Mutations at a minibinder's interface with a TonB-dependent receptor plug domain protein

The target is a TonB-dependent receptor plug domain-containing protein from Gemmatimonadota bacterium: MLTRAHSHLLVAAVLLATGCASSGESGPRRSRDVITSEELMEVPHSTVFDAVRALRPRWLQPRNMGSLRSQVQQTPRVYVDGQFRGDLVELSRYAPNEVEEIRYMNASDATTRFGTNHVAGAIIVTTRRR

The starting minibinder, 85 residues long, is: SNHEREKEAKRAMEVVKYLYDMFLNQREKRAGDKSPEAKLYLLSRVEAIIGMVQSLMEKYKDMPDLYKQLKEDYDKFMKLLKELQ

The two are predicted to dock like this:
């Protein structure tokens, strides 16, 4: 009997979680696709790469290759203040205190925004003004 | 200065090491899988790492000790690439 009551409790908890997470709460709260300067300040990290590794490690996963014709870049492409900078190594050049926001863009969105060769998406760093 | 450039390079090499550690983990998970898809998956990850090391070698070619370390890593990854093919 305990197992069946536990199962009903789990179903109710899942429904409540999905209901609460589905609205505009993502707008004013932390997103899986964004690291804000506030979040960066909570724990010290030496570089932006270290911060992303600690806070959003799934952004750094190499994409399973999908090209039948050629090898495409298998890690996210890195953009800083709207300019393409290179691969993940570029994240080690920036300190978290220089950064306003770090954003992940999946392959579909990055392809729409930046064009081909974004099979692992993009990481977009916005530096602080002033 | 060379001191700051050495620190920069060490941070960059940690990125390479992280990606290599992920590759080793994935190779272990796929150890019995002889399919072309598994082979291409592993090849593409090694090629991404090689590309990063090549860029670092070019950037630090004027720093002999660092270049030597990068070249050793490059040769290791090229050998690994050949073994996966």
């Amino acid at each position: 009997m305990l197992t069946r009551a536990h199962s009903h409790l789990l179903v109710a908890a899942v429904l409540l979680a999905t209901g609460c997470a589905s609205s505009g709460e993502s707008g004013p709260r932390r997103s899986r696709d964004v690291i804000t300067s506030e979040e960066l300040m909570e724990v010290p990290h030496s570089t932006v790469f270290d911060a992303v590794r600690a806070l959003r490690p799934r952004w750094l996963q190499p994409r399973n290759m999908g090209s039948l014709r050629s090898q495409v870049q298998q890690t996210p492409r890195v953009y800083v203040d709207g300019q393409f900078r290179g691969d993940l190594v570029e994240l080690s050049r920036y300190a978290p205190n220089e950064v306003e926001e770090i954003r992940y863009m999946n392959a579909s969105d990055a392809t729409t925004r930046f064009g081909t060769n974004h099979v692992a998406g993009a990481i977009i760093v916005t530096t602080r003004r002033r | 200065s060379n001191h700051e450039r050495e620190k920069e390079a060490k941070r960059a090499m940690e990125v390479v090491k992280y990606l290599y550690d992920m590759f080793l983990n994935q190779r272990e998970k796929r150890a019995g899988d002889k399919s072309p898809e598994a082979k291409l998956y592993l090849l593409s990850r090694v090629e991404a790492i090689i590309g990063m090391v090549q860029s670092l070698m070019e950037k630090y070619k004027d720093m002999p000790d660092l270049y030597k370390q990068l070249k050793e890593d490059y040769d290791k990854f090229m050998k690994l690439l050949k073994e996966l093919q």

Every structure and every effect on binding described here is computed, not measured.

Arg11 sits on the binder's first helix, where it packs on target Thr47 and its side chain hydrogen-bonds to the backbone of target Ser92. What happens if R11A removes all of that?

Prediction: predicted affinity rises, and R11A joins the parent sequence. Ala11 only grazes Val89 and Ser92, but the whole pose shifts, and binder Lys59 now forms a salt bridge with target Asp87. The gain may come from this resettling rather than from alanine's own contacts.

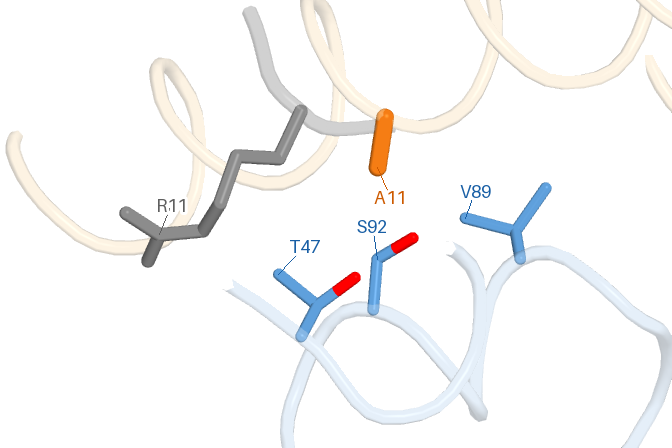
Close-up of R11A, with the old side chain in gray, the new one in orange and target residues Thr47, Val89 and Ser92 in blue. Each close-up shows one of several predicted models, with close polar atoms joined by dashes; the text counts only contacts that most of the models share.

Ala11 now lies lightly against target Val89 and Ser92. Would a larger, greasy side chain, A11L, make more of that spot?

Prediction: A11L is predicted to bind far worse, so the parent sequence keeps Ala11. The model finds no binding mode it can trust, which leaves no new contacts to read. Leucine's extra bulk is a possible cause.

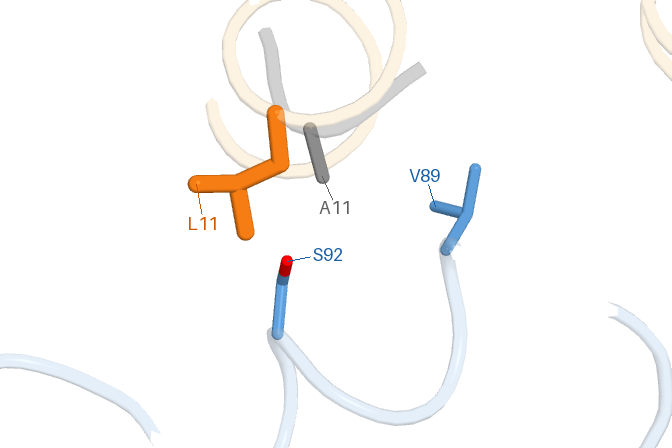
Close-up of A11L beside target residues Val89 and Ser92.

On the second helix, Lys59 forms salt bridges with target Asp87 and Glu90. What does K59W do, trading charge for a broad aromatic ring?

Prediction: predicted binding is weaker, and Lys59 stays. Trp59 packs on target Arg93 in a shifted pose. Binder Met52 gains packing on Val89, but Leu19 loses Pro62. Tryptophan has no charge to offer the two target acids, which probably costs more than its new packing returns.

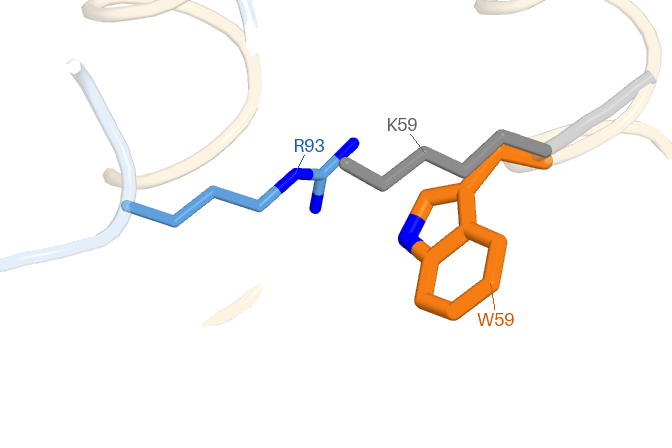
Close-up of K59W near target Arg93, with the old binder laid onto the new pose.

Ala48, also on the second helix, packs on target Pro62 and Gln74 in the loops. Does A48S, which adds a single hydroxyl, matter?

Prediction: predicted affinity falls sharply, and the mutation is dropped. No dependable pose emerges, so the contacts cannot explain the loss. One guess is that a polar group is unwelcome against the proline.

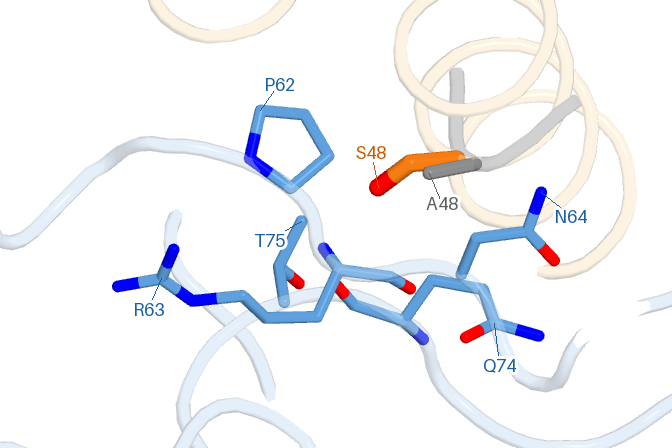
Close-up of A48S, laid onto the earlier design's pose, with target residues Pro62, Arg63, Asn64, Gln74 and Thr75.

Ile50, two positions along, packs on target Leu68. Can I50F, with its larger aromatic ring, cover more of that leucine?

Prediction: this mutant is predicted to bind far worse, and the parent sequence is unchanged. Again the modelled complex is too uncertain to show where the new side chain goes. The ring may simply be too big for its surroundings.

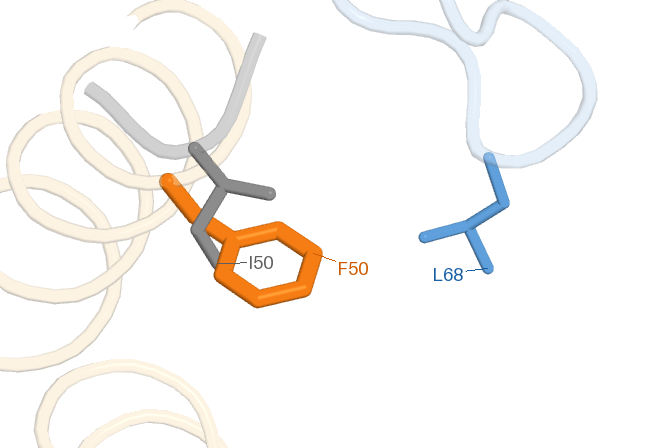
Close-up of I50F beside target Leu68.

Met52, on the same helix, packs on target Thr75 and Asp87. How does M52V fare, replacing a long, flexible side chain with a short, branched one?

Prediction: predicted affinity increases greatly, and Val52 enters the parent sequence. It packs on Pro62 and Thr75, giving up Asp87. Nearby, binder Ser44 gains a hydrogen bond to target Asn64 and Ala48 packs on that same residue, while Lys59 loses its salt bridge with Glu90. A compact greasy side chain probably suits the proline and threonine better.

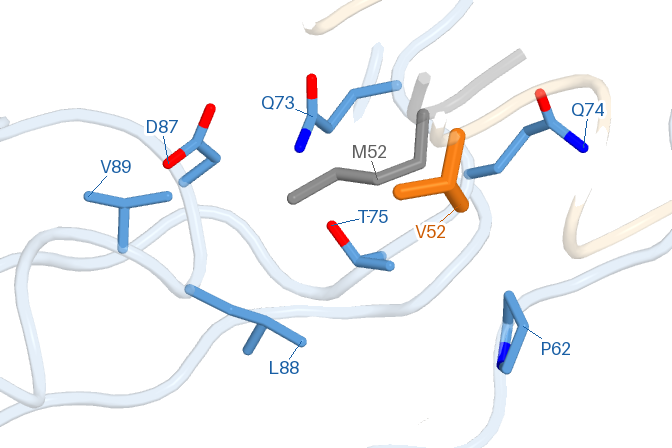
Close-up of M52V with target residues Pro62, Gln73, Gln74, Thr75, Asp87, Leu88 and Val89.

Lys59 still has its salt bridge with target Asp87. Is K59H, a smaller and only weakly basic replacement, good enough?

Prediction: predicted binding is much weaker, and lysine remains. His59 turns up against target Arg93, packing and hydrogen-bonding there, and the pose shifts. Binder Glu47 exchanges its hydrogen bond to Asn64 for one to Gln74. Histidine is mostly uncharged at neutral pH, so it is likely a poor partner for Asp87.

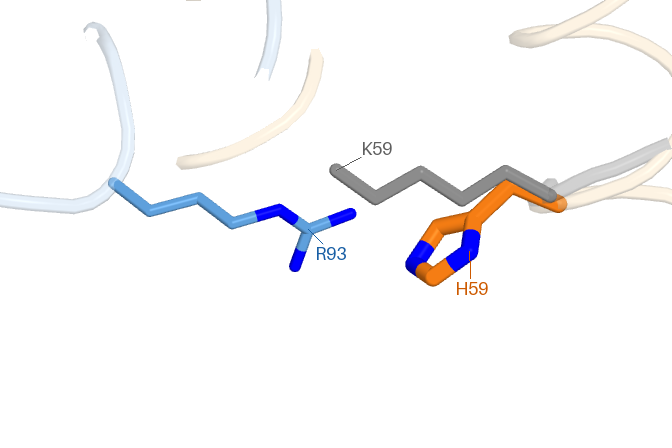
Close-up of K59H near target Arg93, with the old binder laid onto the new pose.

Ala12, on the first helix, just brushes target Val89. Valine is greasy, so why not offer it more with A12I?

Prediction: A12I is predicted to bind far worse, and Ala12 is retained. The model gives no reliable arrangement of the two chains. As with A11L, added bulk on this stretch of helix may be hard to fit.

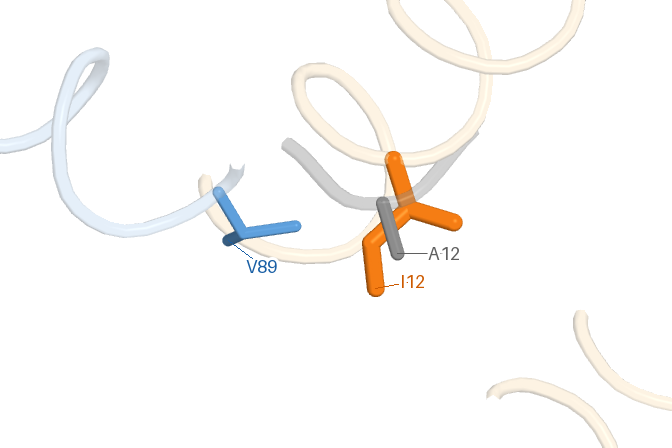
Close-up of A12I beside target Val89.

Next comes a double mutant, E8D with E47Q. Glu8 forms a salt bridge with target Arg93 but lies close to Glu90, a like charge; Glu47 hydrogen-bonds to target Asn64. Can both be trimmed, one in length and one in charge?

Prediction: predicted affinity decreases, and neither mutation is kept. Yet Asp8 holds its salt bridge, without the nearby Glu90, and Gln47 holds its hydrogen bond. The listed contacts do not explain the loss, and the pair cannot be separated here.

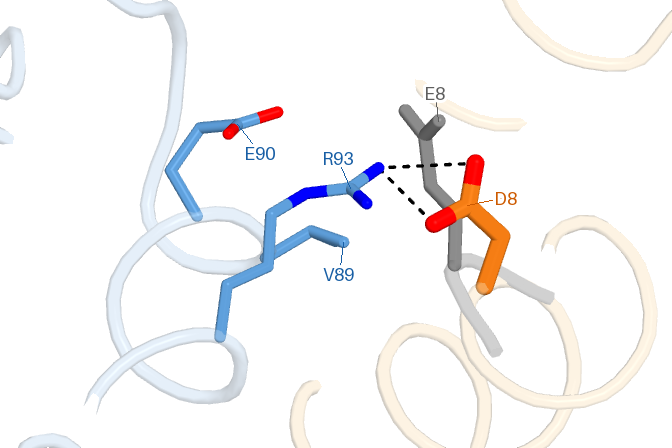
Close-up of E8D with target residues Val89, Glu90 and Arg93.

A triple mutant combines E14D, R45L and A48S. Glu14 packs on target Phe49 but sits near Asp50, another acid. Arg45 hydrogen-bonds through its side chain to the backbone of Pro62, and Ala48 packs on Pro62 and Asn64. What do the three do together?

Prediction: the mutant is predicted to bind worse, so the parent sequence stands. Asp14 hardly reaches Phe49, Leu45 packs on Pro62 without the hydrogen bond, and Ser48 loses Asn64. Val52 also lets go of Pro62. Lost contacts in several places fit the result, but no single mutation can be blamed.

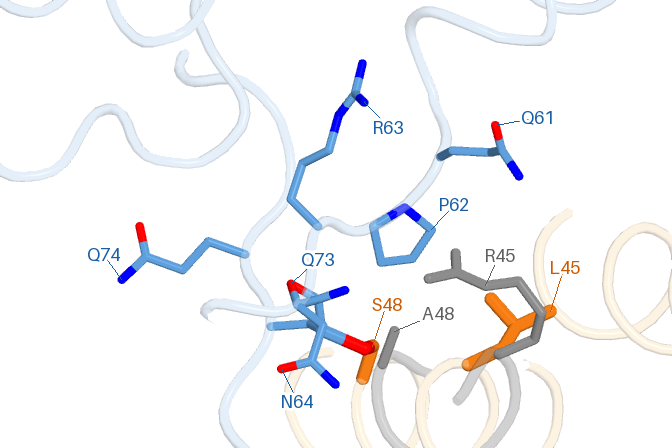
Close-up of R45L and A48S with target residues Gln61, Pro62, Arg63, Asn64, Gln73 and Gln74.

Consider E8L together with G51M. Glu8 has its salt bridge with target Arg93 and its uneasy neighbor Glu90; Gly51 has only a faint contact with target Gln74. Does more greasy surface help at both ends?

Prediction: predicted binding is far weaker, and both mutations are discarded. Leu8 packs on Arg93, and Met51 packs on Ser67, Leu68 and Gln74, but Ser44 loses its hydrogen bond to Asn64 and Val52 its packing on Pro62. Leucine cannot replace glutamate's charge opposite Arg93, a plausible part of the cost, though G51M may share the blame.

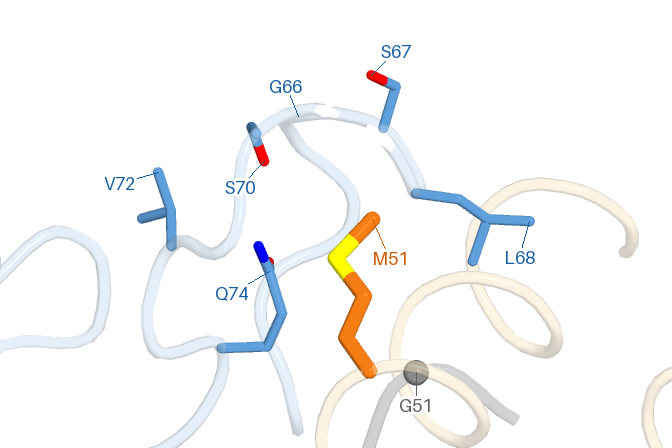
Close-up of G51M with target residues Gly66, Ser67, Leu68, Ser70, Val72 and Gln74.

Another triple joins E8D, V15L and L19R, all on the first helix. Glu8 pairs with target Arg93, Val15 packs on Phe49, Leu88 and Val89, and Leu19 packs on Pro62. How much change does this face accept?

Prediction: predicted affinity drops by a wide margin, and the parent sequence carries on. No credible pose is found, so nothing can be said about the new contacts. Putting a charged arginine where leucine met proline is one suspect among three.

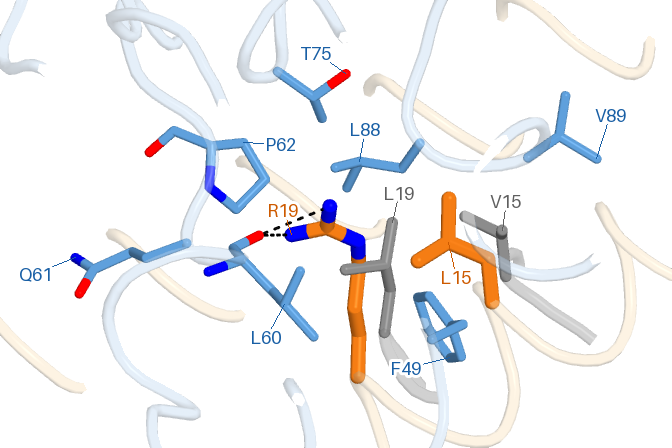
Close-up of V15L and L19R with target residues Phe49, Leu60, Gln61, Pro62, Thr75, Leu88 and Val89.

E14K and V15I are paired next. Glu14 packs on target Phe49 with Asp50's like charge close by; Val15 packs on Phe49, Leu88 and Val89. What follows from reversing one charge and adding one carbon next door?

Prediction: the pair is predicted to bind better, and both mutations are carried forward. Lys14 keeps Phe49 and forms a salt bridge with Asp50, while Ile15 touches the same three residues as valine did. Turning a like-charge clash into an attraction is the likeliest help, though the two are not tested apart.

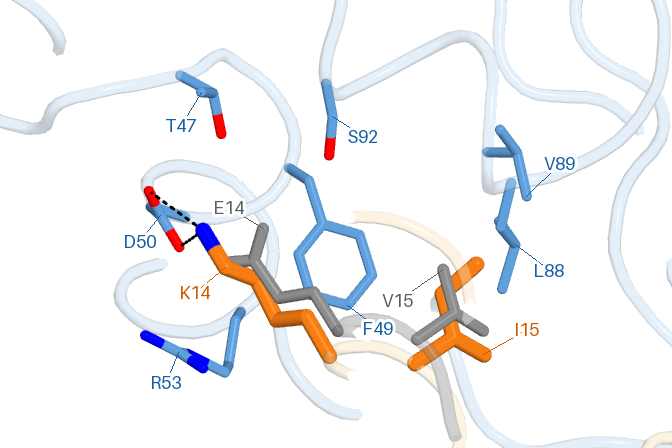
Close-up of E14K and V15I with target residues Thr47, Phe49, Asp50, Arg53, Leu88, Val89 and Ser92.

Gln26, further along the first helix, has no steady contact with the target. Does Q26D, which adds a negative charge there, register at all?

Prediction: predicted affinity is essentially unchanged, and the parent sequence keeps Gln26. Asp26 makes no steady contact either, which fits the flat result.

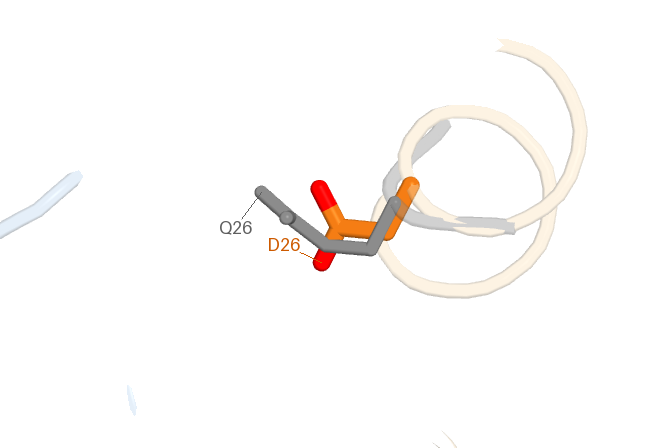
Close-up of Q26D, with no target residue near enough to be drawn.

Q26D returns alongside E8D and Y18A. Glu8 packs on target Val89 and pairs with Arg93 near Glu90, while Tyr18 packs on Phe49, Arg53 and Leu60. Can the helix give up that large ring?

Prediction: predicted binding is stronger, and all three mutations enter the parent sequence. Asp8 keeps the Arg93 salt bridge, Ala18 still packs on Phe49 and Arg53 though not Leu60, and Ala11 gains packing on Val89. The smaller residue at 18 may let neighbors sit better, but the trio does not prove it.

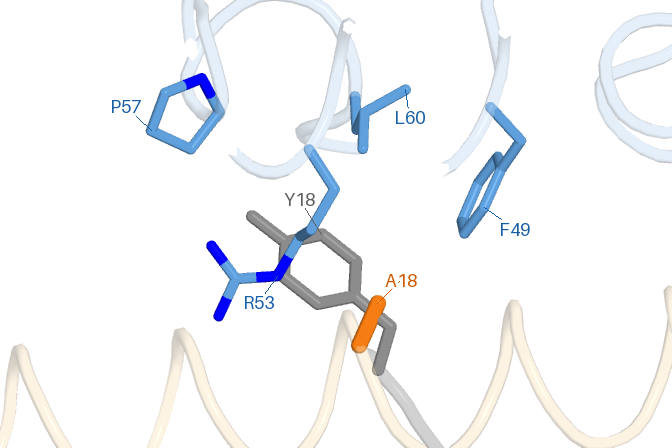
Close-up of Y18A with target residues Phe49, Arg53, Pro57 and Leu60.

Asp8 now pairs with target Arg93. Does it matter if D8E restores the longer acid?

Prediction: there is next to no change in predicted affinity, and Asp8 stays. Glu8 keeps the salt bridge and adds packing on Val89. Either acid supplies the negative charge, which probably explains the tie.

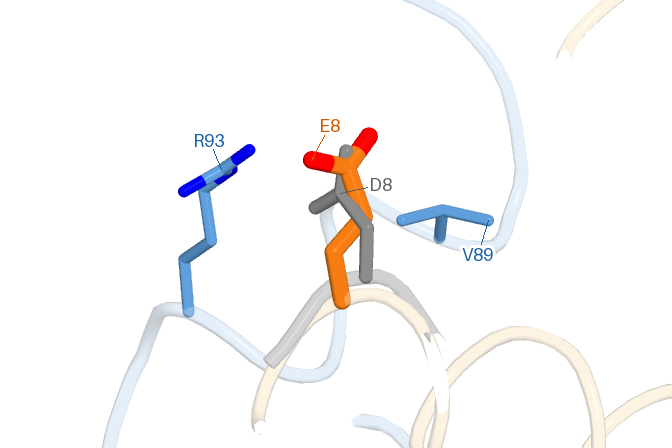
Close-up of D8E with target residues Val89 and Arg93.

Ala48 packs on target Pro62 and Asn64. If serine's polarity is a concern there, is A48V, greasy but bulkier, a better choice?

Prediction: A48V is predicted to bind far worse, and alanine is kept. Val48 packs on Pro62 and Gln73 in a shifted pose, and binder Ser44 and Glu47 both lose their hydrogen bonds to Asn64. The larger side chain probably crowds this close contact.

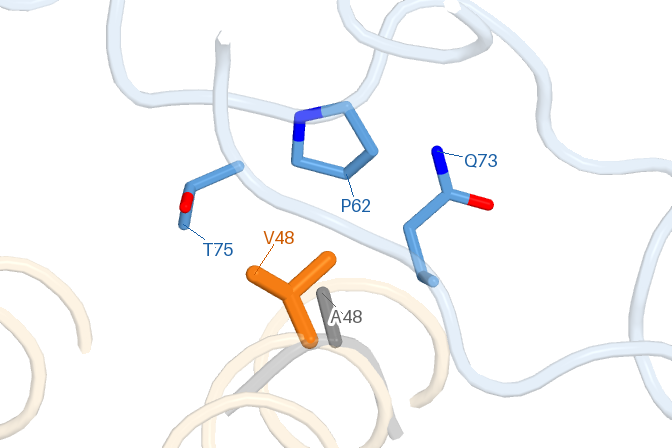
Close-up of A48V with target residues Pro62, Gln73 and Thr75, the old binder laid onto the new pose.

Ile50 has no steady target contact in the current parent sequence. What does the polar I50Q change?

Prediction: predicted affinity holds level, and Ile50 remains. Gln50 barely meets target Arg69, and Leu19 picks up packing on Leu60. A position with so little contact would be expected to have little influence.

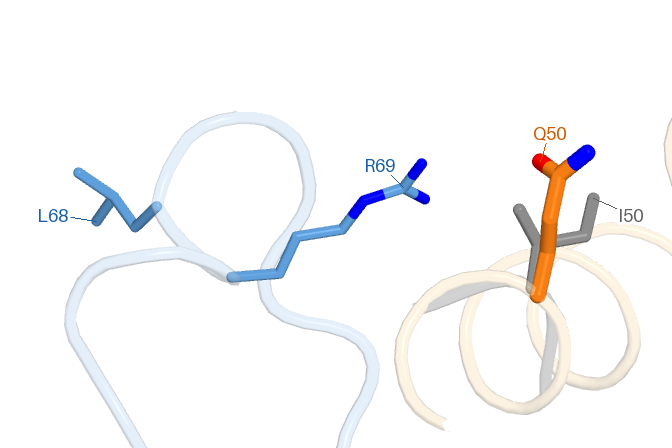
Close-up of I50Q with target residues Leu68 and Arg69.

L19Y comes with K59T. Leu19 packs on target Pro62, and Lys59 has its salt bridge with Asp87. Can tyrosine's extra reach make up for a lost charge?

Prediction: predicted affinity falls steeply, and neither mutation is adopted. Tyr19 packs on Leu60, Thr75 and Leu88 and hydrogen-bonds to the backbone of Leu60, but Thr59 scarcely meets Asp87. The pose shifts, and Ser44 and Glu47 lose Asn64. Losing lysine's charge likely contributes; how much is due to L19Y is unclear.

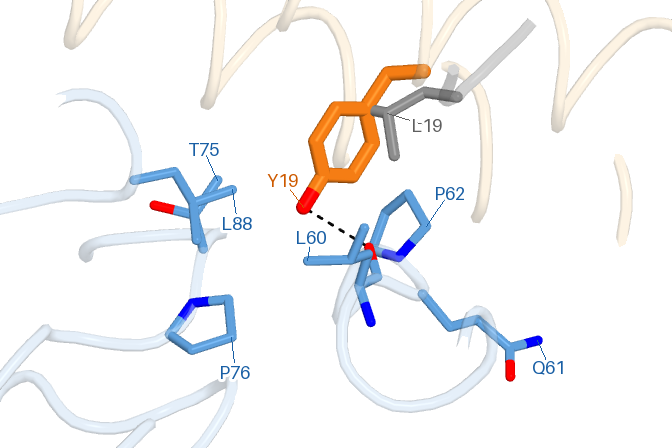
Close-up of L19Y with target residues Leu60, Gln61, Pro62, Thr75, Pro76 and Leu88.

The best design overall is therefore the parent sequence with R11A, M52V, E14K, V15I, E8D, Y18A and Q26D, predicted to bind far better than the start: SNHEREKDAKAAMKIVKALYDMFLNDREKRAGDKSPEAKLYLLSRVEAIIGVVQSLMEKYKDMPDLYKQLKEDYDKFMKLLKELQ

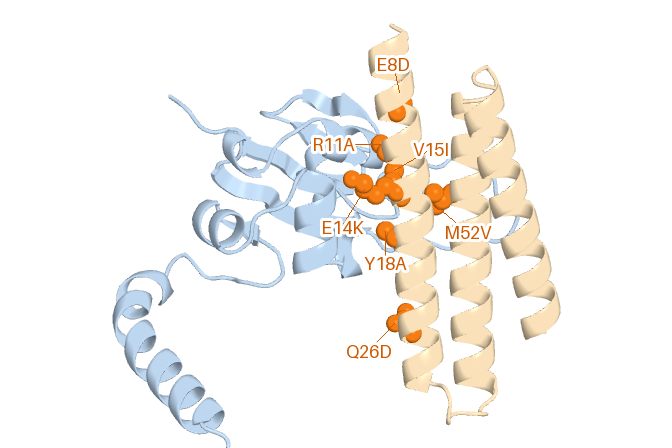
The whole final complex, with the target in pale blue, the binder in pale orange and the side chains that differ from the start as orange spheres.

What, then, does this target want from a binder? The predictions favor charges matched to its own: an acid at 8 for target Arg93, lysine at 14 for Asp50 and lysine at 59 for Asp87. Every replacement of Lys59 is predicted to be costly, although threonine is tried only alongside L19Y. Between these charges, the first helix does well with a branched greasy residue at 15, against Phe49, Leu88 and Val89, and with alanine at 11, 12 and 18, though the case for 18 rests on a combined mutant. On the second helix, alanine at 48 and valine at 52 suit the loop around Pro62, Asn64 and Thr75, where Ser44 and Glu47 add hydrogen bonds to Asn64. Leucine at 19 packs on Pro62; its replacements appear only in losing combinations. The things to avoid are bulk at 11, 12 and 48, serine at 48, phenylalanine at 50, and the loss of lysine at 59.